Client: What is the target, and what binder do we start from?

Consultant: The target is a YCII-related domain-containing protein from bacteria, and the chain shown may be one domain of a longer protein. The binder is a nanobody.

Target sequence: MEKLKLIWDFRGPDSEKIALHHEIHLKEYASAKGLNAPLTGVESQSEDFALAYLVVDKDAMKPVRDDLKPHRGQLFT
Starting nanobody: EVQLVESGGGLVQPGGSLRLSCAASGVTLDILFVGWFRQAPGKGREFVATHLSSTTFTRTNYADSVKGRFTISRDNAGNSVYLQMNSLRAEDTAVYYCLFVLVSPDPSVGIQLYWGQGTQVTVSS

The predicted pose of the binder on its target:
Amino acid sequence: MEKLKLIWDFRGPDSEKIALHHEIHLKEYASAKGLNAPLTGVESQSEDFALAYLVVDKDAMKPVRDDLKPHRGQLFT
Amino acid sequence: EVQLVESGGGLVQPGGSLRLSCAASGVTLDILFVGWFRQAPGKGREFVATHLSSTTFTRTNYADSVKGRFTISRDNAGNSVYLQMNSLRAEDTAVYYCLFVLVSPDPSVGIQLYWGQGTQVTVSS
Repeated sequence: MEKLKLIWDFRGPDSEKIALHHEIHLKEYASAKGLNAPLTGVESQSEDFALAYLVVDKDAMKPVRDDLKPHRGQLFT
Repeated sequence: EVQLVESGGGLVQPGGSLRLSCAASGVTLDILFVGWFRQAPGKGREFVATHLSSTTFTRTNYADSVKGRFTISRDNAGNSVYLQMNSLRAEDTAVYYCLFVLVSPDPSVGIQLYWGQGTQVTVSS
């Protein structure tokens, strides 16, 4: 199954703390919606920039996008 | 321009209650989630409570140290966020900051974080 990495970019002070907290939201969401083999994570890009991500099957992308509003997505291989 | 005004802090005795308010103006973007963080002297800013709501998914999260004592809420329009703090303890003393996390329609901008200026809560006998 083709998978997509949905990404939330957090910019500004405390961005890593906020991204880590949003990862908690992503884990809870994935469990509550029964997503297939979800992956979550956080990447700290700089002092004032971090991202959180959720990997979903392509078929699940649209509902997740509508619910959680990631600003970008990438093919996940 | 988004502006956040926090209120409701003050001096209270252990076991007392306070209700913090955060009024947002200029919010034209969708809200991803809102929350409260706090910072005690000499420490980093720590999570207290968050509220995330969408059409099909709503969650509140609390730090373990405040579960059962603090309640986060939003008004129907979502422009105000509240923190009801009951059974206050000395260790709850901190500056409390509200947070609005907004989603920009411009994909190059991403998620925007707005912090309030903070309101002092002091729990002392």

Client: Where does the nanobody sit?

Consultant: Numbering is sequential along each chain. On the target, the site centres on a helix carrying I18, H21, H22, H25, E28, Y29, A32 and K33. Beside it lie the strand residues W8, D9, F10 and H71, then D67, L68 and K69. So a greasy, histidine-rich middle has charged residues around it. The binder's CDR1 puts L32 and F33 over the middle, CDR2 runs along the helix towards K33 and D67, and CDR3 reaches I18 and the strands. Framework residues F37, F47 and W115 add contacts at I18 and H21. All of this, poses and rankings alike, comes from structure prediction; nothing here has been measured, and whether any design binds is unknown.

Client: Take the first variant, L32→F in CDR1. What does L32 do beforehand?

Consultant: L32 rests against the target's W8, H22 and L68. With phenylalanine there, the variant ranks much lower, and the starting design remains the working design. The model no longer places the binder with confidence, so there are no new contacts to read. Phenylalanine is just as greasy, so its larger, flat ring is the likelier problem.

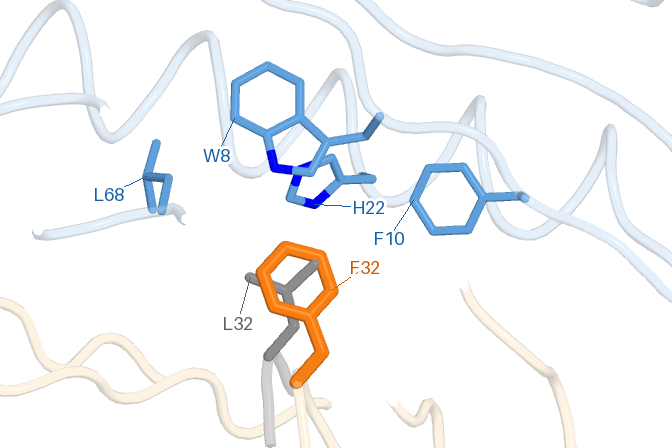
Close-up of L32→F, with the old side chain in gray, the new one in orange and the target's W8, F10, H22 and L68 in blue. Dashes in these pictures mark polar contacts in a single prediction; some don't hold up in repeat predictions, and the text doesn't count them.

Client: And a flexible side chain at the same place: L32→M, joined by T50→Y in CDR2?

Consultant: The binder's T50 hydrogen-bonds to the target's H21 and H25, while L32 has the contacts just described. This pair is predicted to bind far more weakly, so neither edit is kept. Again the pose is unreliable. Tyrosine is much bulkier than threonine and may crowd the histidines, but the pair can't be split into separate effects.

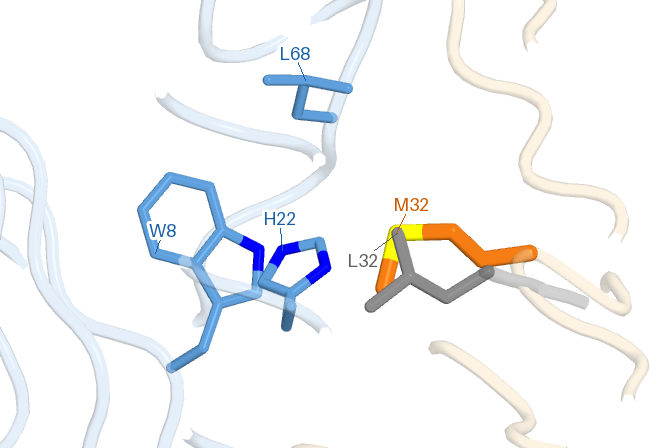
Close-up of L32→M, the variant laid onto the earlier design's pose, with the target's W8, H22 and L68.

Client: Next, S54→H/T55→L, both in CDR2. S54 hydrogen-bonds to the target's D67, and T55 only grazes it.

Consultant: Computed affinity drops sharply, and the working design is unchanged. H54 still reaches D67, now bonding to its backbone, while L55 finds no lasting contact on the target. Nearby, the binder's F57 gives up E28 and leans on K33 instead. One plausible reading is that a greasy leucine gains nothing beside an acidic residue, though H54 may share the blame.

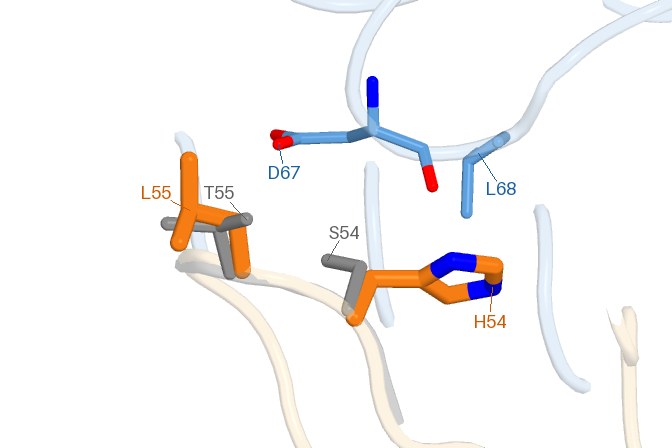
Close-up of S54→H/T55→L, with the target's D67 and L68.

Client: D30→Q in CDR1 removes a negative charge. D30 lies against the target's K69. What happens?

Consultant: Very little: the variant ranks about level, and D30 stays. Q30 keeps the contact with K69. The charge seems to matter little in this context, perhaps because glutamine is polar enough to sit beside a lysine.

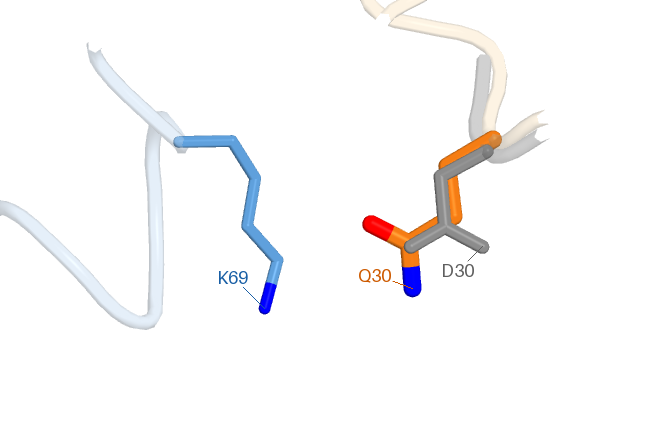
Close-up of D30→Q, with the target's K69.

Client: What about L32→F again, this time with P107→V in CDR3? P107 has only a slight contact with the target's H71.

Consultant: The pair is predicted to diminish binding, so the working design keeps L32 and P107. Here the pose can be read. F32 reaches the same W8, H22 and L68 as leucine did, and V107 sits more fully against H71. Elsewhere, though, D30 loses K69, T56 loses its hydrogen bond to K33, and F57 loses E28. The bulkier ring may be accommodated only at the expense of its neighbours.

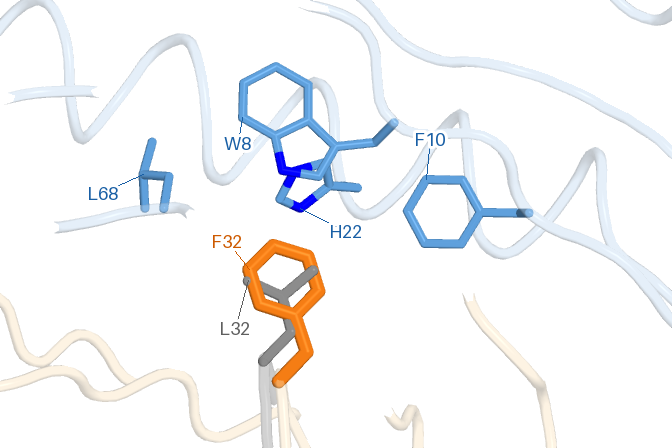
Close-up of L32→F, with the target's W8, F10, H22 and L68.

Client: Then L99→Y, in CDR3. What is L99 touching?

Consultant: The target's I18, one greasy side chain against another. The tyrosine variant ranks far below the working design, which keeps L99. No dependable pose comes back. Tyrosine is larger and carries a polar hydroxyl, and either could suit a spot beside isoleucine poorly.

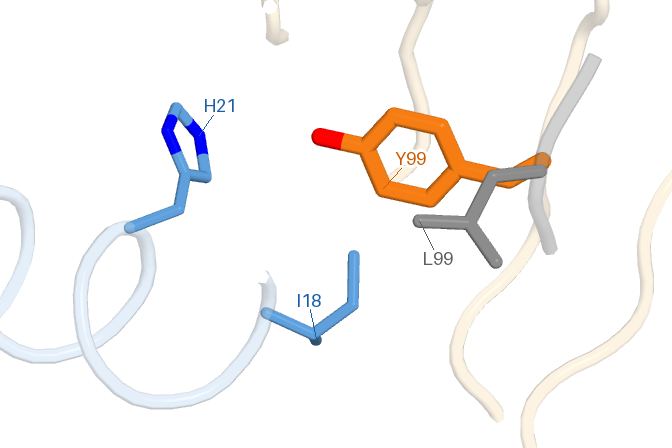
Close-up of L99→Y, with the target's I18 and H21.

Client: F57→A/G110→A shrinks one residue and slightly enlarges another. F57, in CDR2, covers the target's E28, Y29 and A32; G110, in CDR3, lightly meets D9 and H71.

Consultant: Together they are expected to reduce affinity severely, and both are dropped. The binder's placement becomes uncertain. Alanine removes the whole aromatic ring at 57, which probably costs a good deal of buried surface, but G110→A was never tried alone.

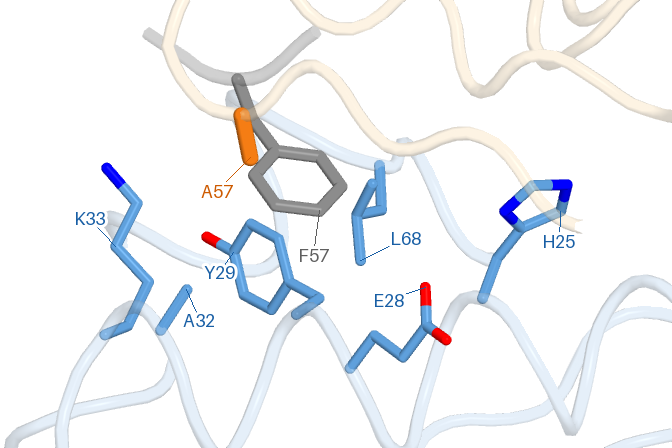
Close-up of F57→A, with the target's H25, E28, Y29, A32, K33 and L68.

Client: The same position in the other direction, F57→W?

Consultant: This edit alone is predicted to boost binding, and W57 joins the working design. Tryptophan covers the same E28, Y29 and A32, and the neighbouring T56 now also rests against D67. A larger aromatic surface over that stretch of helix is the likely benefit.

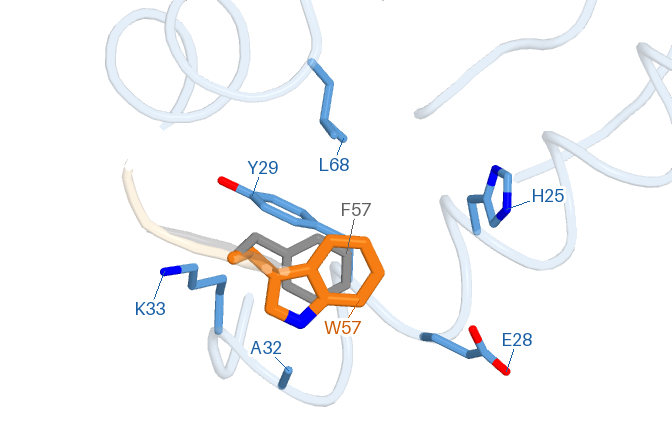
Close-up of F57→W, with the target's H25, E28, Y29, A32, K33 and L68.

Client: With W57 in place, consider L52→F/I111→P. What do those residues do?

Consultant: In CDR2, L52 touches the target's H25. In CDR3, I111 lies against W8, D9, F10 and H71, and its backbone hydrogen-bonds with D9, R11 and H71. The double variant ranks higher, so both edits are carried forward. F52 spreads over H22, H25 and L68. P111 keeps W8 and F10 but loses the backbone bonds, and D30 loses K69. The aromatic ring at 52 may outweigh those losses, though the two edits were never separated.

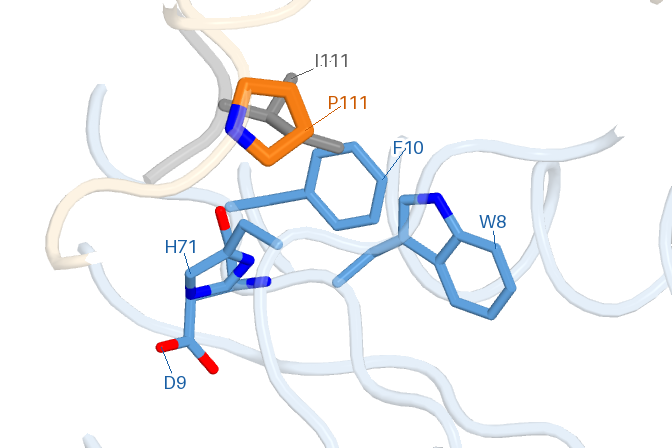
Close-up of I111→P, with the target's W8, D9, F10 and H71.

Client: Back in CDR1, L32→I, with P107→V. L32 now leans on the target's H22, and P107 still has its slight contact with H71.

Consultant: No real change is predicted, so the working design stands. I32 makes only light contact with W8 and H22, and V107 meets H71 as faintly as proline did. Isoleucine is about leucine's size and equally greasy, which fits a level result.

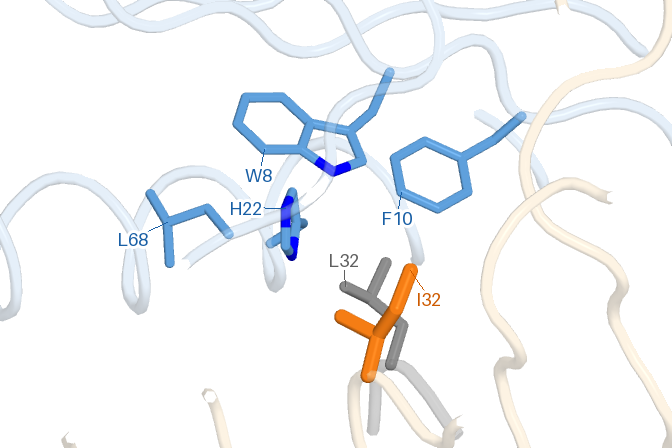
Close-up of L32→I, with the target's W8, F10, H22 and L68.

Client: How about L32→V/F52→R, which puts a positive charge where F52 covers H22, H25 and L68?

Consultant: Modelled binding is much weaker, and neither edit is taken up. The pose is not trustworthy. Swapping an aromatic ring for a charged arginine beside a leucine and two histidines is the more drastic change and may be the main cause, but valine at 32 can't be cleared.

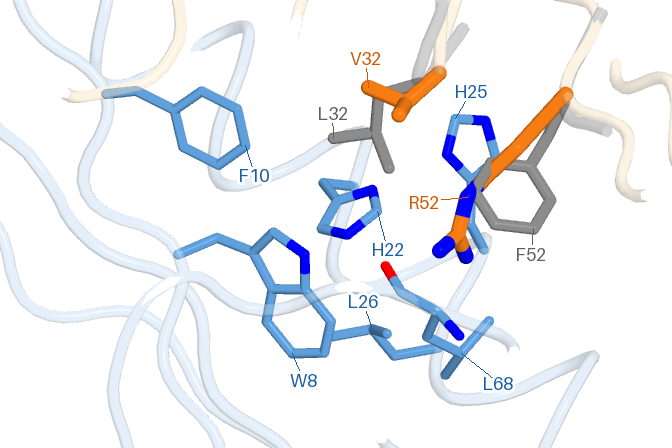
Close-up of F52→R/L32→V, the variant laid onto the earlier design's pose, with the target's W8, F10, H22, H25, L26 and L68.

Client: In CDR3, P111→Y/L113→F adds two aromatics. P111 sits on the target's W8 and F10, and L113 on I18.

Consultant: The variant ranks far lower, so P111 and L113 remain. Yet its contacts multiply: Y111 reaches W8, D9, F10, K69 and H71, several through hydrogen bonds, and F113 spreads from F10 to I18. The contacts don't explain the result. It does show that a longer contact list need not mean a better prediction.

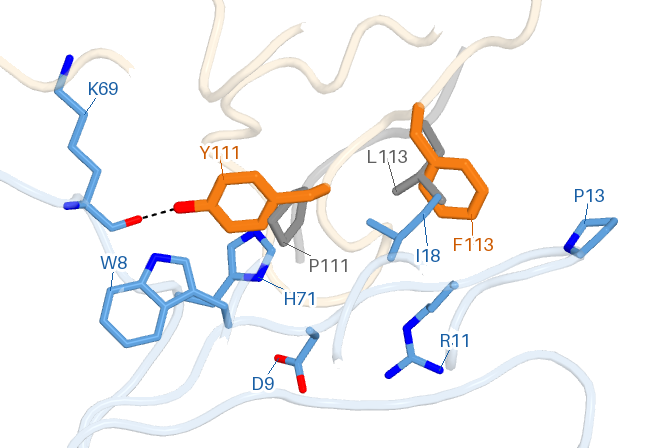
Close-up of P111→Y/L113→F, with the target's W8, D9, R11, P13, I18, K69 and H71.

Client: P107→T, on its own?

Consultant: P107 has just that faint touch on the target's H71. Threonine leaves the ranking about where it was, and the working design keeps proline. T107 meets H71 just as lightly, so a residue at the edge probably has little influence.

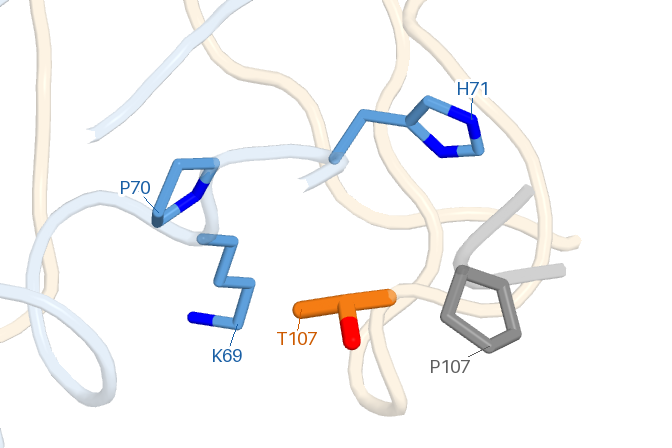
Close-up of P107→T, the old binder laid onto the new pose, with the target's K69, P70 and H71.

Client: T56→V in CDR2 trades a hydroxyl for a methyl. T56 hydrogen-bonds to the target's K33 and D67.

Consultant: It is predicted to bind more weakly, and T56 stays. V56 only brushes K33 and D67. Around it, S54 and T55 lose their hydrogen bonds to D67, and W57 lets go of K33, while N61 gains a bond to H25. Valine is close to threonine in size, so the missing polar group is the likely reason.

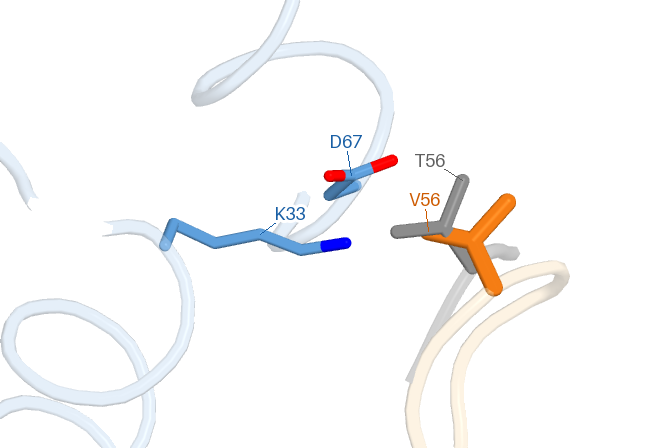
Close-up of T56→V, with the target's K33 and D67.

Client: T55→Y/G110→K, then. T55's backbone hydrogen-bonds to the target's D67, and G110 lightly meets D9 and H71.

Consultant: This pair is expected to reduce affinity by a wide margin, and the working design is untouched. The model loses confidence in the pose. Both side chains are far larger than those they replace, so crowding is possible, but nothing shows which one matters.

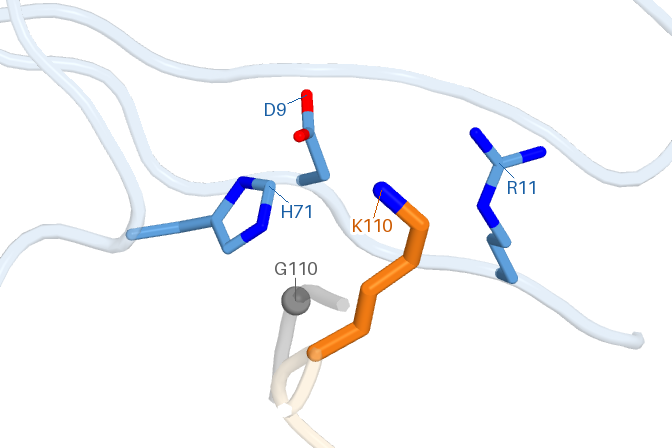
Close-up of G110→K, with the target's D9, R11 and H71.

Client: V109→E, also in CDR3, brings in a negative charge. V109 has a slight contact with the target's H71.

Consultant: The ranking barely moves, and V109 is retained. The backbone of E109 now hydrogen-bonds to H71, but the new side chain adds no listed contact, which may be why the charge seems to make no difference.

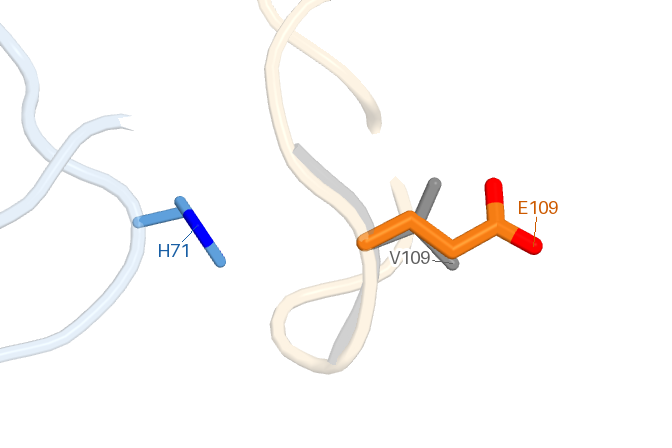
Close-up of V109→E, with the target's H71.

Client: R59→Y/G110→N: R59, in CDR2, forms a salt bridge with the target's E28. What follows when it goes?

Consultant: The variant comes out roughly equal, so R59 and G110 stay. Y59 hydrogen-bonds to E28 and also lies against H25, while N110 makes only a light contact with R11. In CDR1, L32 loses H22, and F33 moves from H22 and H25 to F10. Tyrosine's polar, aromatic side chain may make up for the lost charge pairing.

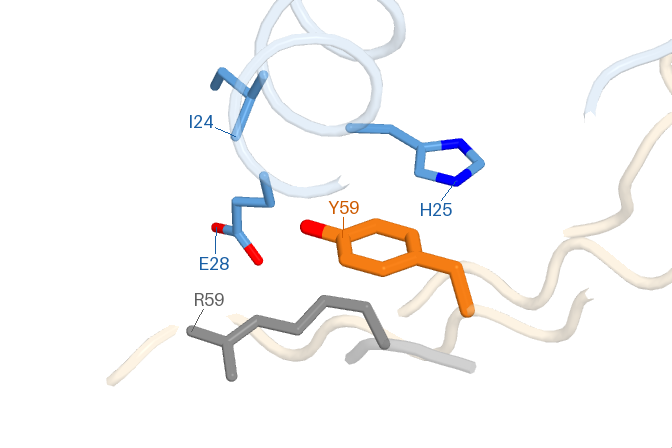
Close-up of R59→Y, with the target's I24, H25 and E28.

Client: F33→Y in CDR1, with S54→L in CDR2? F33 rests on the target's H22 and H25, and S54 hydrogen-bonds to D67.

Consultant: Predicted binding falls steeply, and both edits are left out. No reliable pose remains. Leucine can't replace serine's hydrogen bond to D67, a probable cost, but the tyrosine's share is unknown.

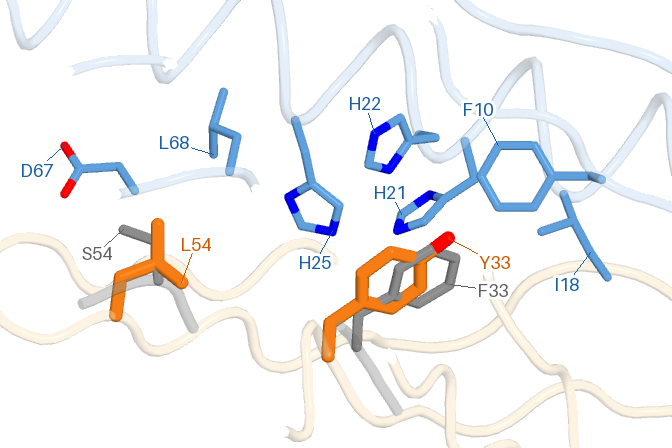
Close-up of F33→Y/S54→L, with the target's F10, I18, H21, H22, H25, D67 and L68.

Client: And S54→T/T55→K, in the same stretch of CDR2? Both old residues hydrogen-bond to the target's D67, T55 through its backbone.

Consultant: The pair is predicted to bind more tightly, and both edits enter the working design. T54 keeps the hydrogen bond to D67. K55 makes only light contact there, and the backbone bonds of residues 55 and 56 to D67 are gone. A positive lysine near an acidic residue is favourable in charge, which may help, but the pair doesn't reveal how much each edit gives.

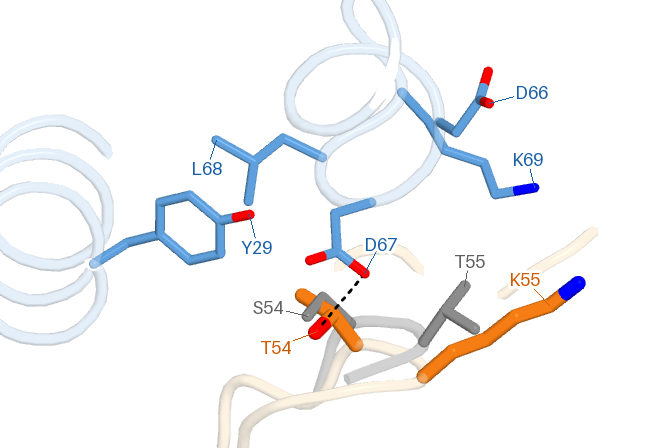
Close-up of S54→T/T55→K, with the target's Y29, D66, D67, L68 and K69.

Client: Which design is the overall best?

Consultant: The last working design, which carries L52→F, S54→T, T55→K, F57→W and I111→P. It ranks far above the starting design, and the model is confident of its interface.

Final nanobody: EVQLVESGGGLVQPGGSLRLSCAASGVTLDILFVGWFRQAPGKGREFVATHFSTKTWTRTNYADSVKGRFTISRDNAGNSVYLQMNSLRAEDTAVYYCLFVLVSPDPSVGPQLYWGQGTQVTVSS

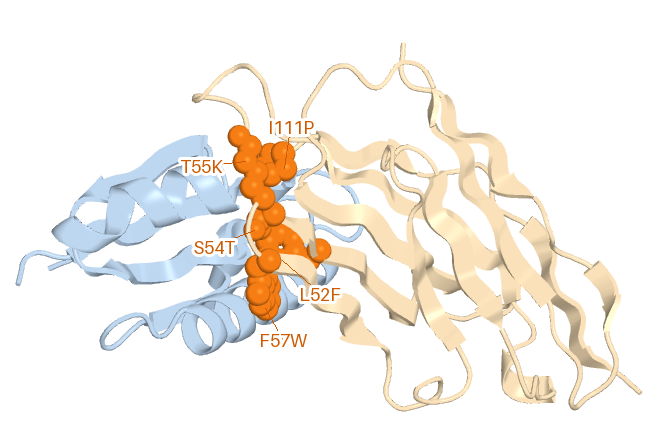
The whole final complex, with the target in pale blue, the binder in pale orange and the side chains that differ from the start as orange spheres.

Client: So what does this target want from a binder?

Consultant: The predictions favor a large aromatic at binder position 57, over the target's E28, Y29, A32 and K33. Tryptophan beats phenylalanine there in a clean comparison, and alanine appears only in a failed pair. Phenylalanine at 52, over H22, H25 and L68, belongs to a successful pair, while arginine there belongs to a poor one.

Near D67 and K33, small polar side chains look best. T56 is worth keeping, since valine alone weakens the prediction. Serine or threonine at 54 can hydrogen-bond to D67, and lysine at 55 does well alongside T54. Leucine at either position appears only in failed pairs.

Against the greasy middle, position 32 favors a compact aliphatic: leucine works, isoleucine holds level in a pair, and phenylalanine alone does badly. L99, beside I18, should not become tyrosine. F33 and L113 are best left alone for now, because their replacements failed only in company. Proline at 111 is part of a successful pair, and tyrosine there part of a failed one despite its many contacts.

Positions 30, 107 and 109 look tolerant, so they offer little to gain. At 59, arginine or tyrosine can engage E28. Position 110 remains unresolved, as it was never changed alone.